The target was oxidized purine nucleoside triphosphate hydrolase from Microbacteriaceae.

Target sequence: MGLPEVCVVYVLREGPRGTEVLLGRKRRGLGEGRVVAPGGKLEPGESPVDAAVRELHEESGLVARAADLEPRGVLDYSFPHRPAWSQRSHVFLCRRFDGRVTESSELAADFIAVEQVPFERMWDDARLWLPDVLRGGGPVRLRVEFGADLASVASWSPATAQTNVPATSSARSEITEAIESVSE

Starting minibinder: ENLEAGFSPKVRGMARMHLRQVKDWTKKGNYQALLNFLAWMKKNAKRLYGKDTKLFQDKARELFEKYS

The two are predicted to dock like this:
Amino acid sequence: MGLPEVCVVYVLREGPRGTEVLLGRKRRGLGEGRVVAPGGKLEPGESPVDAAVRELHEESGLVARAADLEPRGVLDYSFPHRPAWSQRSHVFLCRRFDGRVTESSELAADFIAVEQVPFERMWDDARLWLPDVLRGGGPVRLRVEFGADLASVASWSPATAQTNVPATSSARSEITEAIESVSE
Amino acid sequence: ENLEAGFSPKVRGMARMHLRQVKDWTKKGNYQALLNFLAWMKKNAKRLYGKDTKLFQDKARELFEKYS
Repeated sequence: MGLPEVCVVYVLREGPRGTEVLLGRKRRGLGEGRVVAPGGKLEPGESPVDAAVRELHEESGLVARAADLEPRGVLDYSFPHRPAWSQRSHVFLCRRFDGRVTESSELAADFIAVEQVPFERMWDDARLWLPDVLRGGGPVRLRVEFGADLASVASWSPATAQTNVPATSSARSEITEAIESVSE
Repeated sequence: ENLEAGFSPKVRGMARMHLRQVKDWTKKGNYQALLNFLAWMKKNAKRLYGKDTKLFQDKARELFEKYS
């Protein structure tokens, strides 16, 4: 496989205005200026969940136990026009934590109502999967390819399963049937 | 085209990206990618869209009919 691996942790809490998620502006590195959740690269030999706990503390001050992080997905990011940016991201949800949010050199995070998540300031693919994760859905398994602008999603697909539909005759009829099966 | 019209607010962005991909695959004749996606959607639509599943289906049908 060979892709560098990273993690991201979406911390949720309940408040007077409903569910909130911990997000902030990234201060440096890949995606600087975008709104992201705490996260970062796995260290050699580190499991994704242990990396998530470490990064959450380093970037926000919050303390969580690995057992309280819920794995919610794996995203394979492809940047054909900047291959060094390609990576595998491990997505976690966290509902139990201690401490208070503090700013770090990497992230200035705060809790935002989930209805106010500013998707236009996030990586373009977040619209595709983050709403599902924020309500406890998933796990998500996606491949996401970014275009030449390094900012827009050029294509994406489910990353699980080797289910290929045979390229037989009457592909249009097969697609019509597949569409009708969606609501079953 | 407003691909996301009628969807519940929490799924609108996802719906737009899903339906944009249906449109693009249809226009390019990439029917294998479209079939793979639709098979995946059959397994996931209720969780992703809930009551809006029928709306997604209707819009996907409309896009396929228009652009195929």

All structures here were computed, so every effect on binding is a prediction rather than a measurement.

## Mutant 1

With F37M and Q57M, the binder was predicted to bind far more weakly than the starting design, which remained the incumbent. Its Phe37 had rested against target Trp156, while its Gln57 had hydrogen-bonded to target Ser183 and the backbone of Ile179 and Glu180. Methionine offers neither a ring nor an amide, so either substitution could have hurt, but the mutant could not be placed reliably.

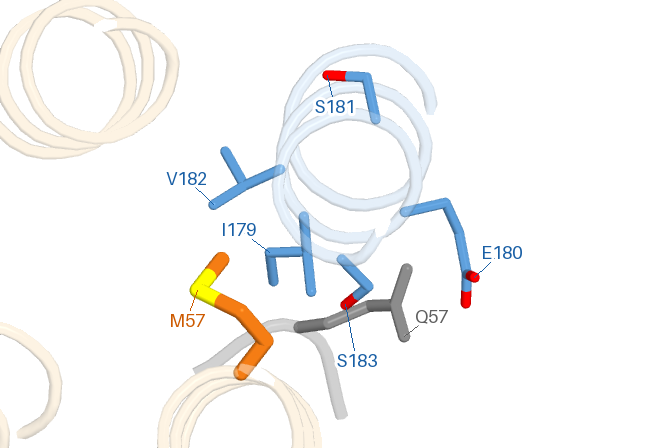
Q57M beside target Ile179 to Ser183, with the old side chain gray, the new one orange and target residues blue. These views use one predicted model apiece and draw its polar contacts as dashes; a bond that most other predictions lack is treated as absent in the text.

## Mutant 2

F37R with K42Q also gave much weaker predicted binding, with no dependable pose. Binder Lys42 had leaned on target Ser181. I suspected mainly the charged arginine replacing a ring beside target Trp156, although the substitutions were not separated.

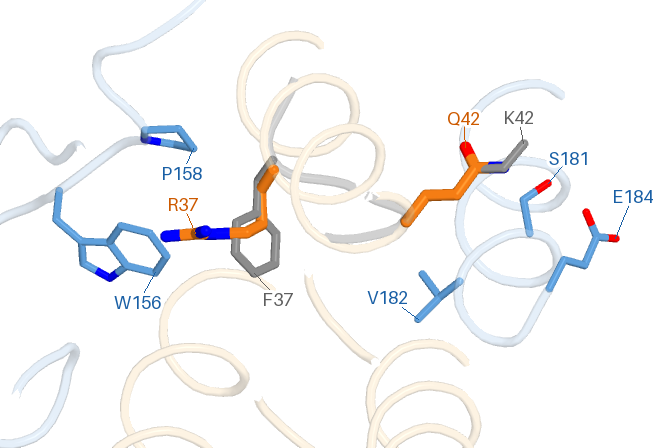
F37R and K42Q overlaid on the incumbent's pose, near target Trp156, Pro158 and Ser181.

## Mutant 3

The combination R20V, Q21L, L35K and Y49D was predicted to bind far more weakly. Binder Gln21 had hydrogen-bonded to the backbone of target Trp156, which a leucine side chain cannot do. L35K put a charge where leucine had met target Val165, Glu174 and Ile175. The other positions had made little contact, and without a credible complex these explanations stayed tentative.

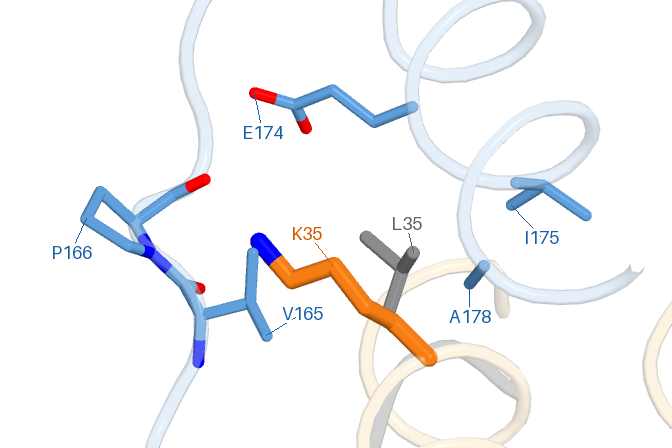
L35K superimposed on the incumbent's pose, near target Val165, Glu174 and Ile175.

## Mutant 4

Predicted binding fell sharply with Y31F and L34P. Both original residues, in the binder's second helix, had touched target Ile175, and the tyrosine also reached Ala171 and Arg172. Proline lacks a backbone amide hydrogen and may have disrupted that helix, though the model was too uncertain to tell.

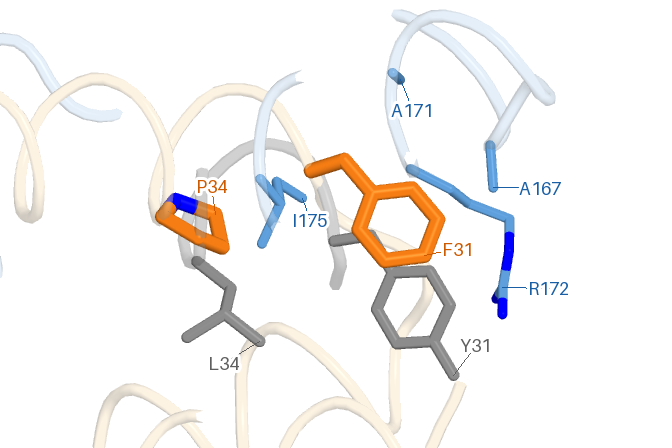
Y31F and L34P with target Ala171, Arg172 and Ile175.

## Mutant 5

A mutant carrying K10E, Q21N, K42E and A60I was predicted to bind much more weakly. It found no convincing position on the target. The shorter Asn21 may have fallen short of target Trp156, but the charge reversals and the extra bulk near target Ile179 were also candidates.

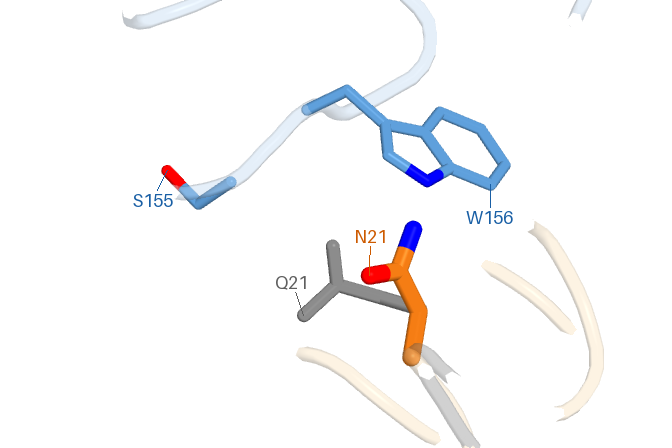
Q21N laid onto the incumbent's pose, beside target Ser155 and Trp156.

## Mutant 6

K42R and F64Y left predicted binding essentially unchanged and were not kept. Arginine preserved the contact with target Ser181. Tyrosine stayed against target Ile175 and Ile179 but lost Arg172, while binder Met17 picked up target Asp124. Conserving the charge and the ring apparently sufficed.

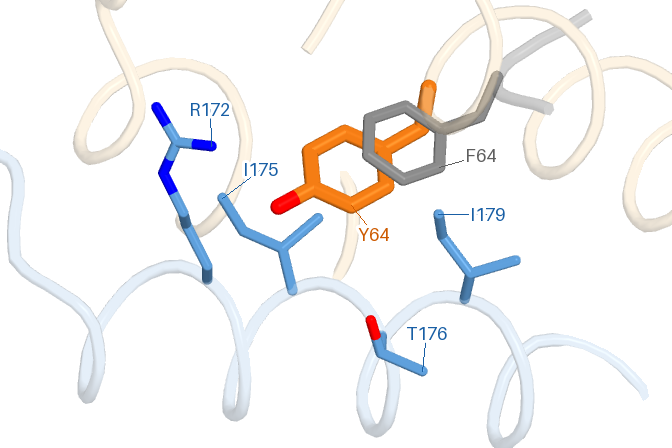
F64Y among target Arg172, Ile175, Thr176 and Ile179.

## Mutant 7

Together, M17F, L48N, Y49E and T53Q weakened predicted binding greatly. Binder Met17 had lain against target Leu128 and Val153, Leu48 against target Asp132, and Thr53 against target Val182 and Ser183. A rigid ring at 17 might have crowded the site, or the polar replacements might have unsettled the second helix. No trustworthy pose emerged to distinguish these possibilities.

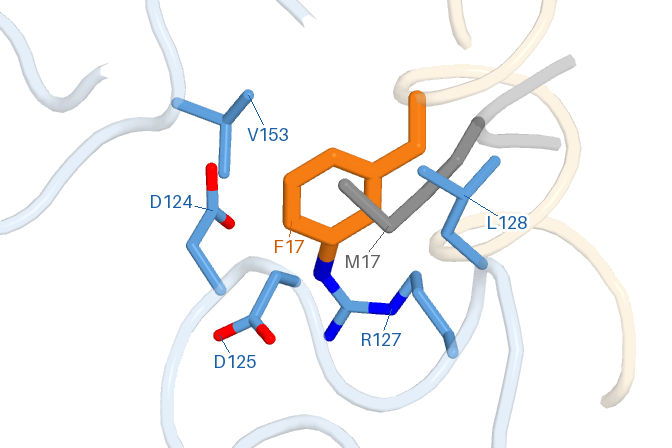
M17F near target Arg127, Leu128 and Val153.

## Mutant 8

With M17L and A60V, the binder was predicted to bind more tightly and became the incumbent. Leu17 retained the contacts with target Leu128 and Val153 and added a backbone hydrogen bond to Trp156. Binder Val60 settled against target Ile179, which alanine had only grazed. Either could have improved the hydrophobic fit.

Elsewhere, binder Arg16 gained a salt bridge to target Asp124, and binder Trp25 met target Trp156. In exchange, binder Trp40 lost target Pro158, Met41 and Thr53 lost target Val182, and Arg47 approached the similarly charged target Arg135.

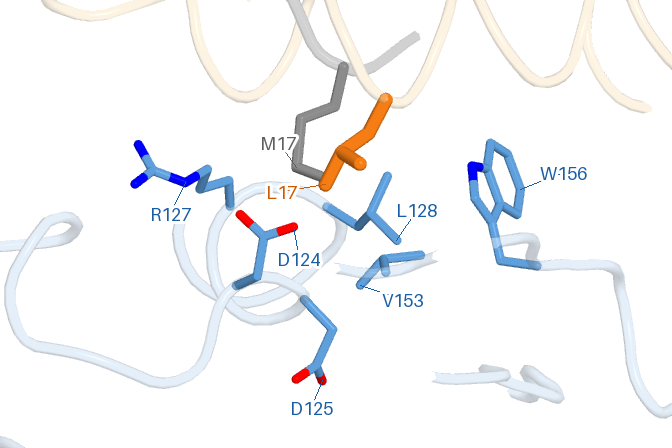
M17L with target Leu128, Val153 and Trp156.

## Mutant 9

Adding G29V and L34S to this incumbent weakened predicted binding. Valine in the binder's loop only brushed target Ala167, much as glycine had. Serine largely gave up leucine's contact with target Ile175, so lost hydrophobic packing seemed the likelier cause.

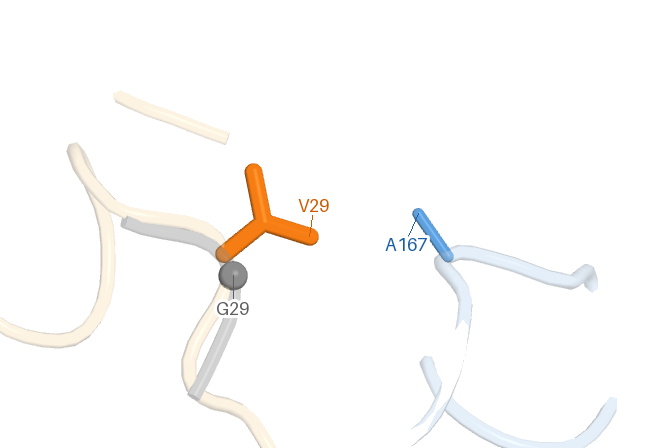
G29V beside target Ala167.

## Mutant 10

The L35G and Q57L mutant was predicted to bind more weakly. Glycine surrendered most of the packing against target Glu174 and Ile175. Binder Leu57 touched target Val182 and Ser183 but made none of glutamine's hydrogen bonds. New contacts from binder Met41 and Lys42 apparently did not compensate.

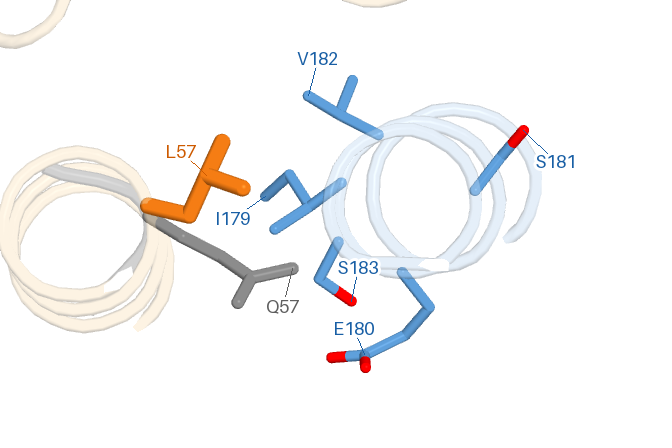
Q57L alongside target Ile179 to Ser183.

## Mutant 11

L17A and L38F produced a large drop in predicted binding. Alanine probably could not fill the space beside target Leu128 and Val153, and phenylalanine may have been too bulky where binder Leu38 had met target Ala178 and Ile179. The mutant's own contacts could not be established.

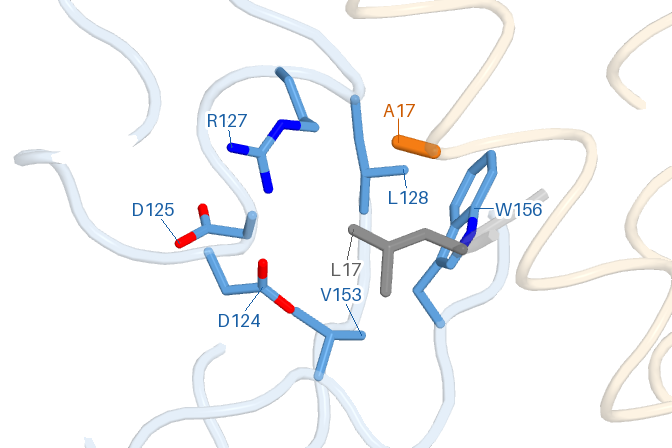
L17A near target Leu128, Val153 and Trp156.

## Mutant 12

Carrying F37N and Q57H, the binder was predicted to bind far more weakly, and its placement was unresolved. It lost the ring that had faced target Trp156 and the amide that had bonded to the target backbone. Every replacement of binder Phe37 had accompanied a large loss, suggesting that the ring mattered, although it was never changed alone.

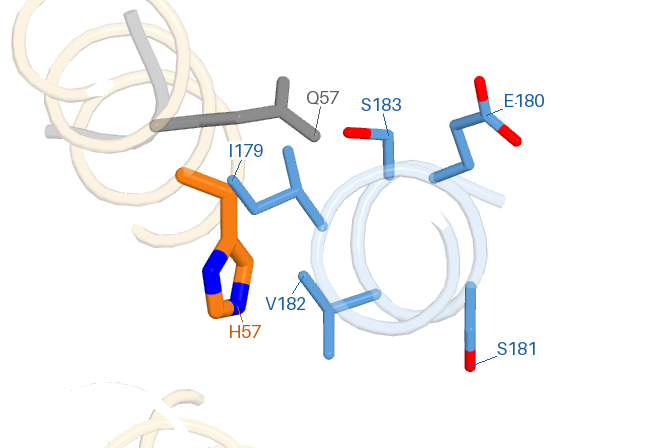
Q57H next to target Ile179 to Ser183.

## Mutant 13

R16E and A33N gave tighter predicted binding, and both were carried forward. Binder Arg16 had paired with target Asp124 but also sat near the positive Arg127. Glutamate formed a salt bridge with Arg127 instead, plausibly turning repulsion into attraction. Binder Gly13 and Leu17 also gained contacts with that arginine, although binder Arg20 now brought a like charge close to it. The new Asn33 only skimmed target Ser157 and Gln162, but a contribution could not be excluded.

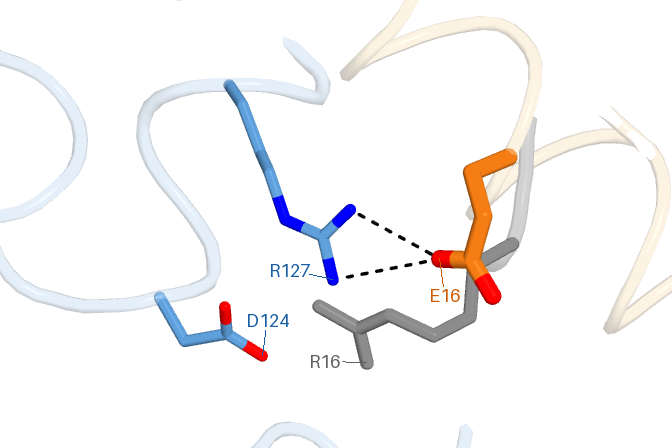
R16E with target Asp124 and Arg127.

## Mutant 14

Much weaker binding was predicted for R20M, Q32F, R47K and F56G, which yielded no reliable complex. Binder Arg20 and Gln32 had hydrogen-bonded to the target backbone at Val153 and Thr163, respectively. Binder Arg47 had paired with target Asp132, and Phe56 had covered target Val182. Any of these could have mattered, and glycine may also have loosened the third helix.

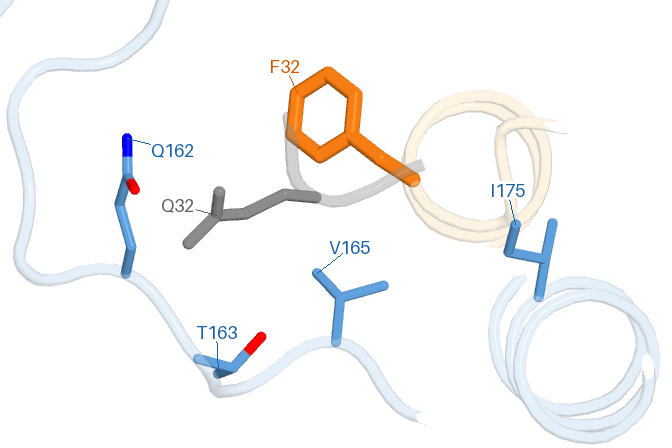
Q32F overlaid on the incumbent's pose, near target Gln162, Thr163 and Val165.

## Mutant 15

The set R20K, Q32E, N36E and R61K was predicted to bind more weakly. Binder Lys20 lost the hydrogen bond to target Val153, whereas Lys61 kept the salt bridge to target Glu180. Both glutamates engaged the target loop, Glu32 bonding to the backbone of its Gln162 and Glu36 to its Thr160. The lost bond or the cost of desolvating the acids might have been responsible, but the contacts did not settle it.

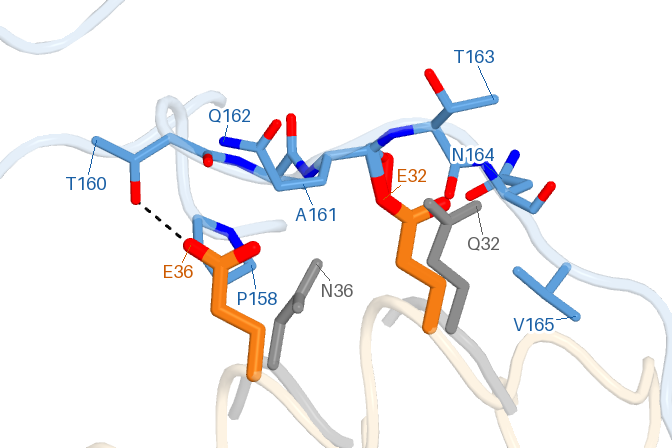
Q32E and N36E along target Pro158 and Thr160 to Val165.

## Mutant 16

With K28S, Q32G, N36Q and T53V, the binder was predicted to bind more tightly and replaced the incumbent. Its Asn36 had hydrogen-bonded to target Thr163. The longer Gln36 lay against target Pro158 and Ala161 and bonded to the Thr160 side chain and the backbone of Thr160 and Gln162. A neutral amide, able to donate and accept hydrogen bonds, probably suited this loop, though its effect was not isolated.

Binder Gly32 relinquished most of its predecessor's contacts, Val53 kept the contact with target Ser183, and position 28 still had no consistent partner.

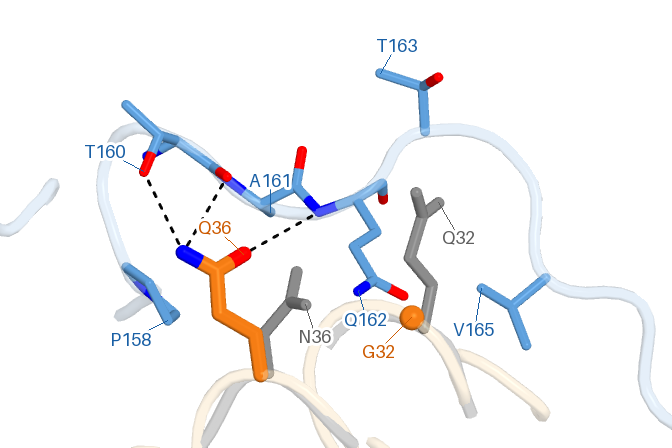
N36Q and Q32G with target Pro158, Thr160, Ala161 and Gln162.

## What the target wants

Mutant 16 was the best design and was predicted to bind far more tightly than the start. It carried R16E, M17L, K28S, Q32G, A33N, N36Q, T53V and A60V.

Final sequence: ENLEAGFSPKVRGMAELHLRQVKDWTKSGNYGNLLQFLAWMKKNAKRLYGKDVKLFQDKVRELFEKYS

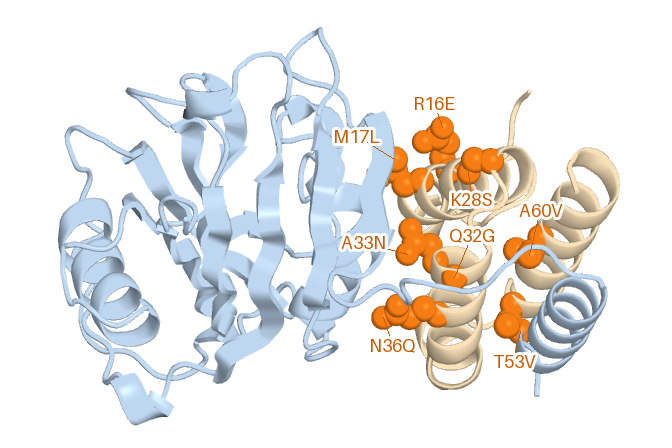
The final complex, with the target pale blue, the binder pale orange and side chains that differ from the start as orange spheres.

On the binder's first helix, the predictions favored an acid at 16 facing target Arg127 and leucine at 17 against target Leu128 and Val153. Around target Trp156, they favored keeping the binder's His18, the Gln21 amide and the rings of Trp25 and Phe37, with glutamine at 36 for the neighboring target loop.

The target helix bearing Ile175, Ile179 and Val182 was best matched by aromatic and aliphatic binder residues: Tyr31, Leu34, Leu35, Leu38, Phe56, Val60 and Phe64. Binder Gln57 supplied hydrogen bonds, and positive side chains at 47 and 61 paired with target Asp132 and Glu180.

Since substitutions always came in groups, each preference remained an inference. The predictions argued against replacing binder Phe37, Gln21 or Gln57, putting small, polar or helix-breaking residues at 34 and 35, and markedly changing side-chain size at 17 or 38.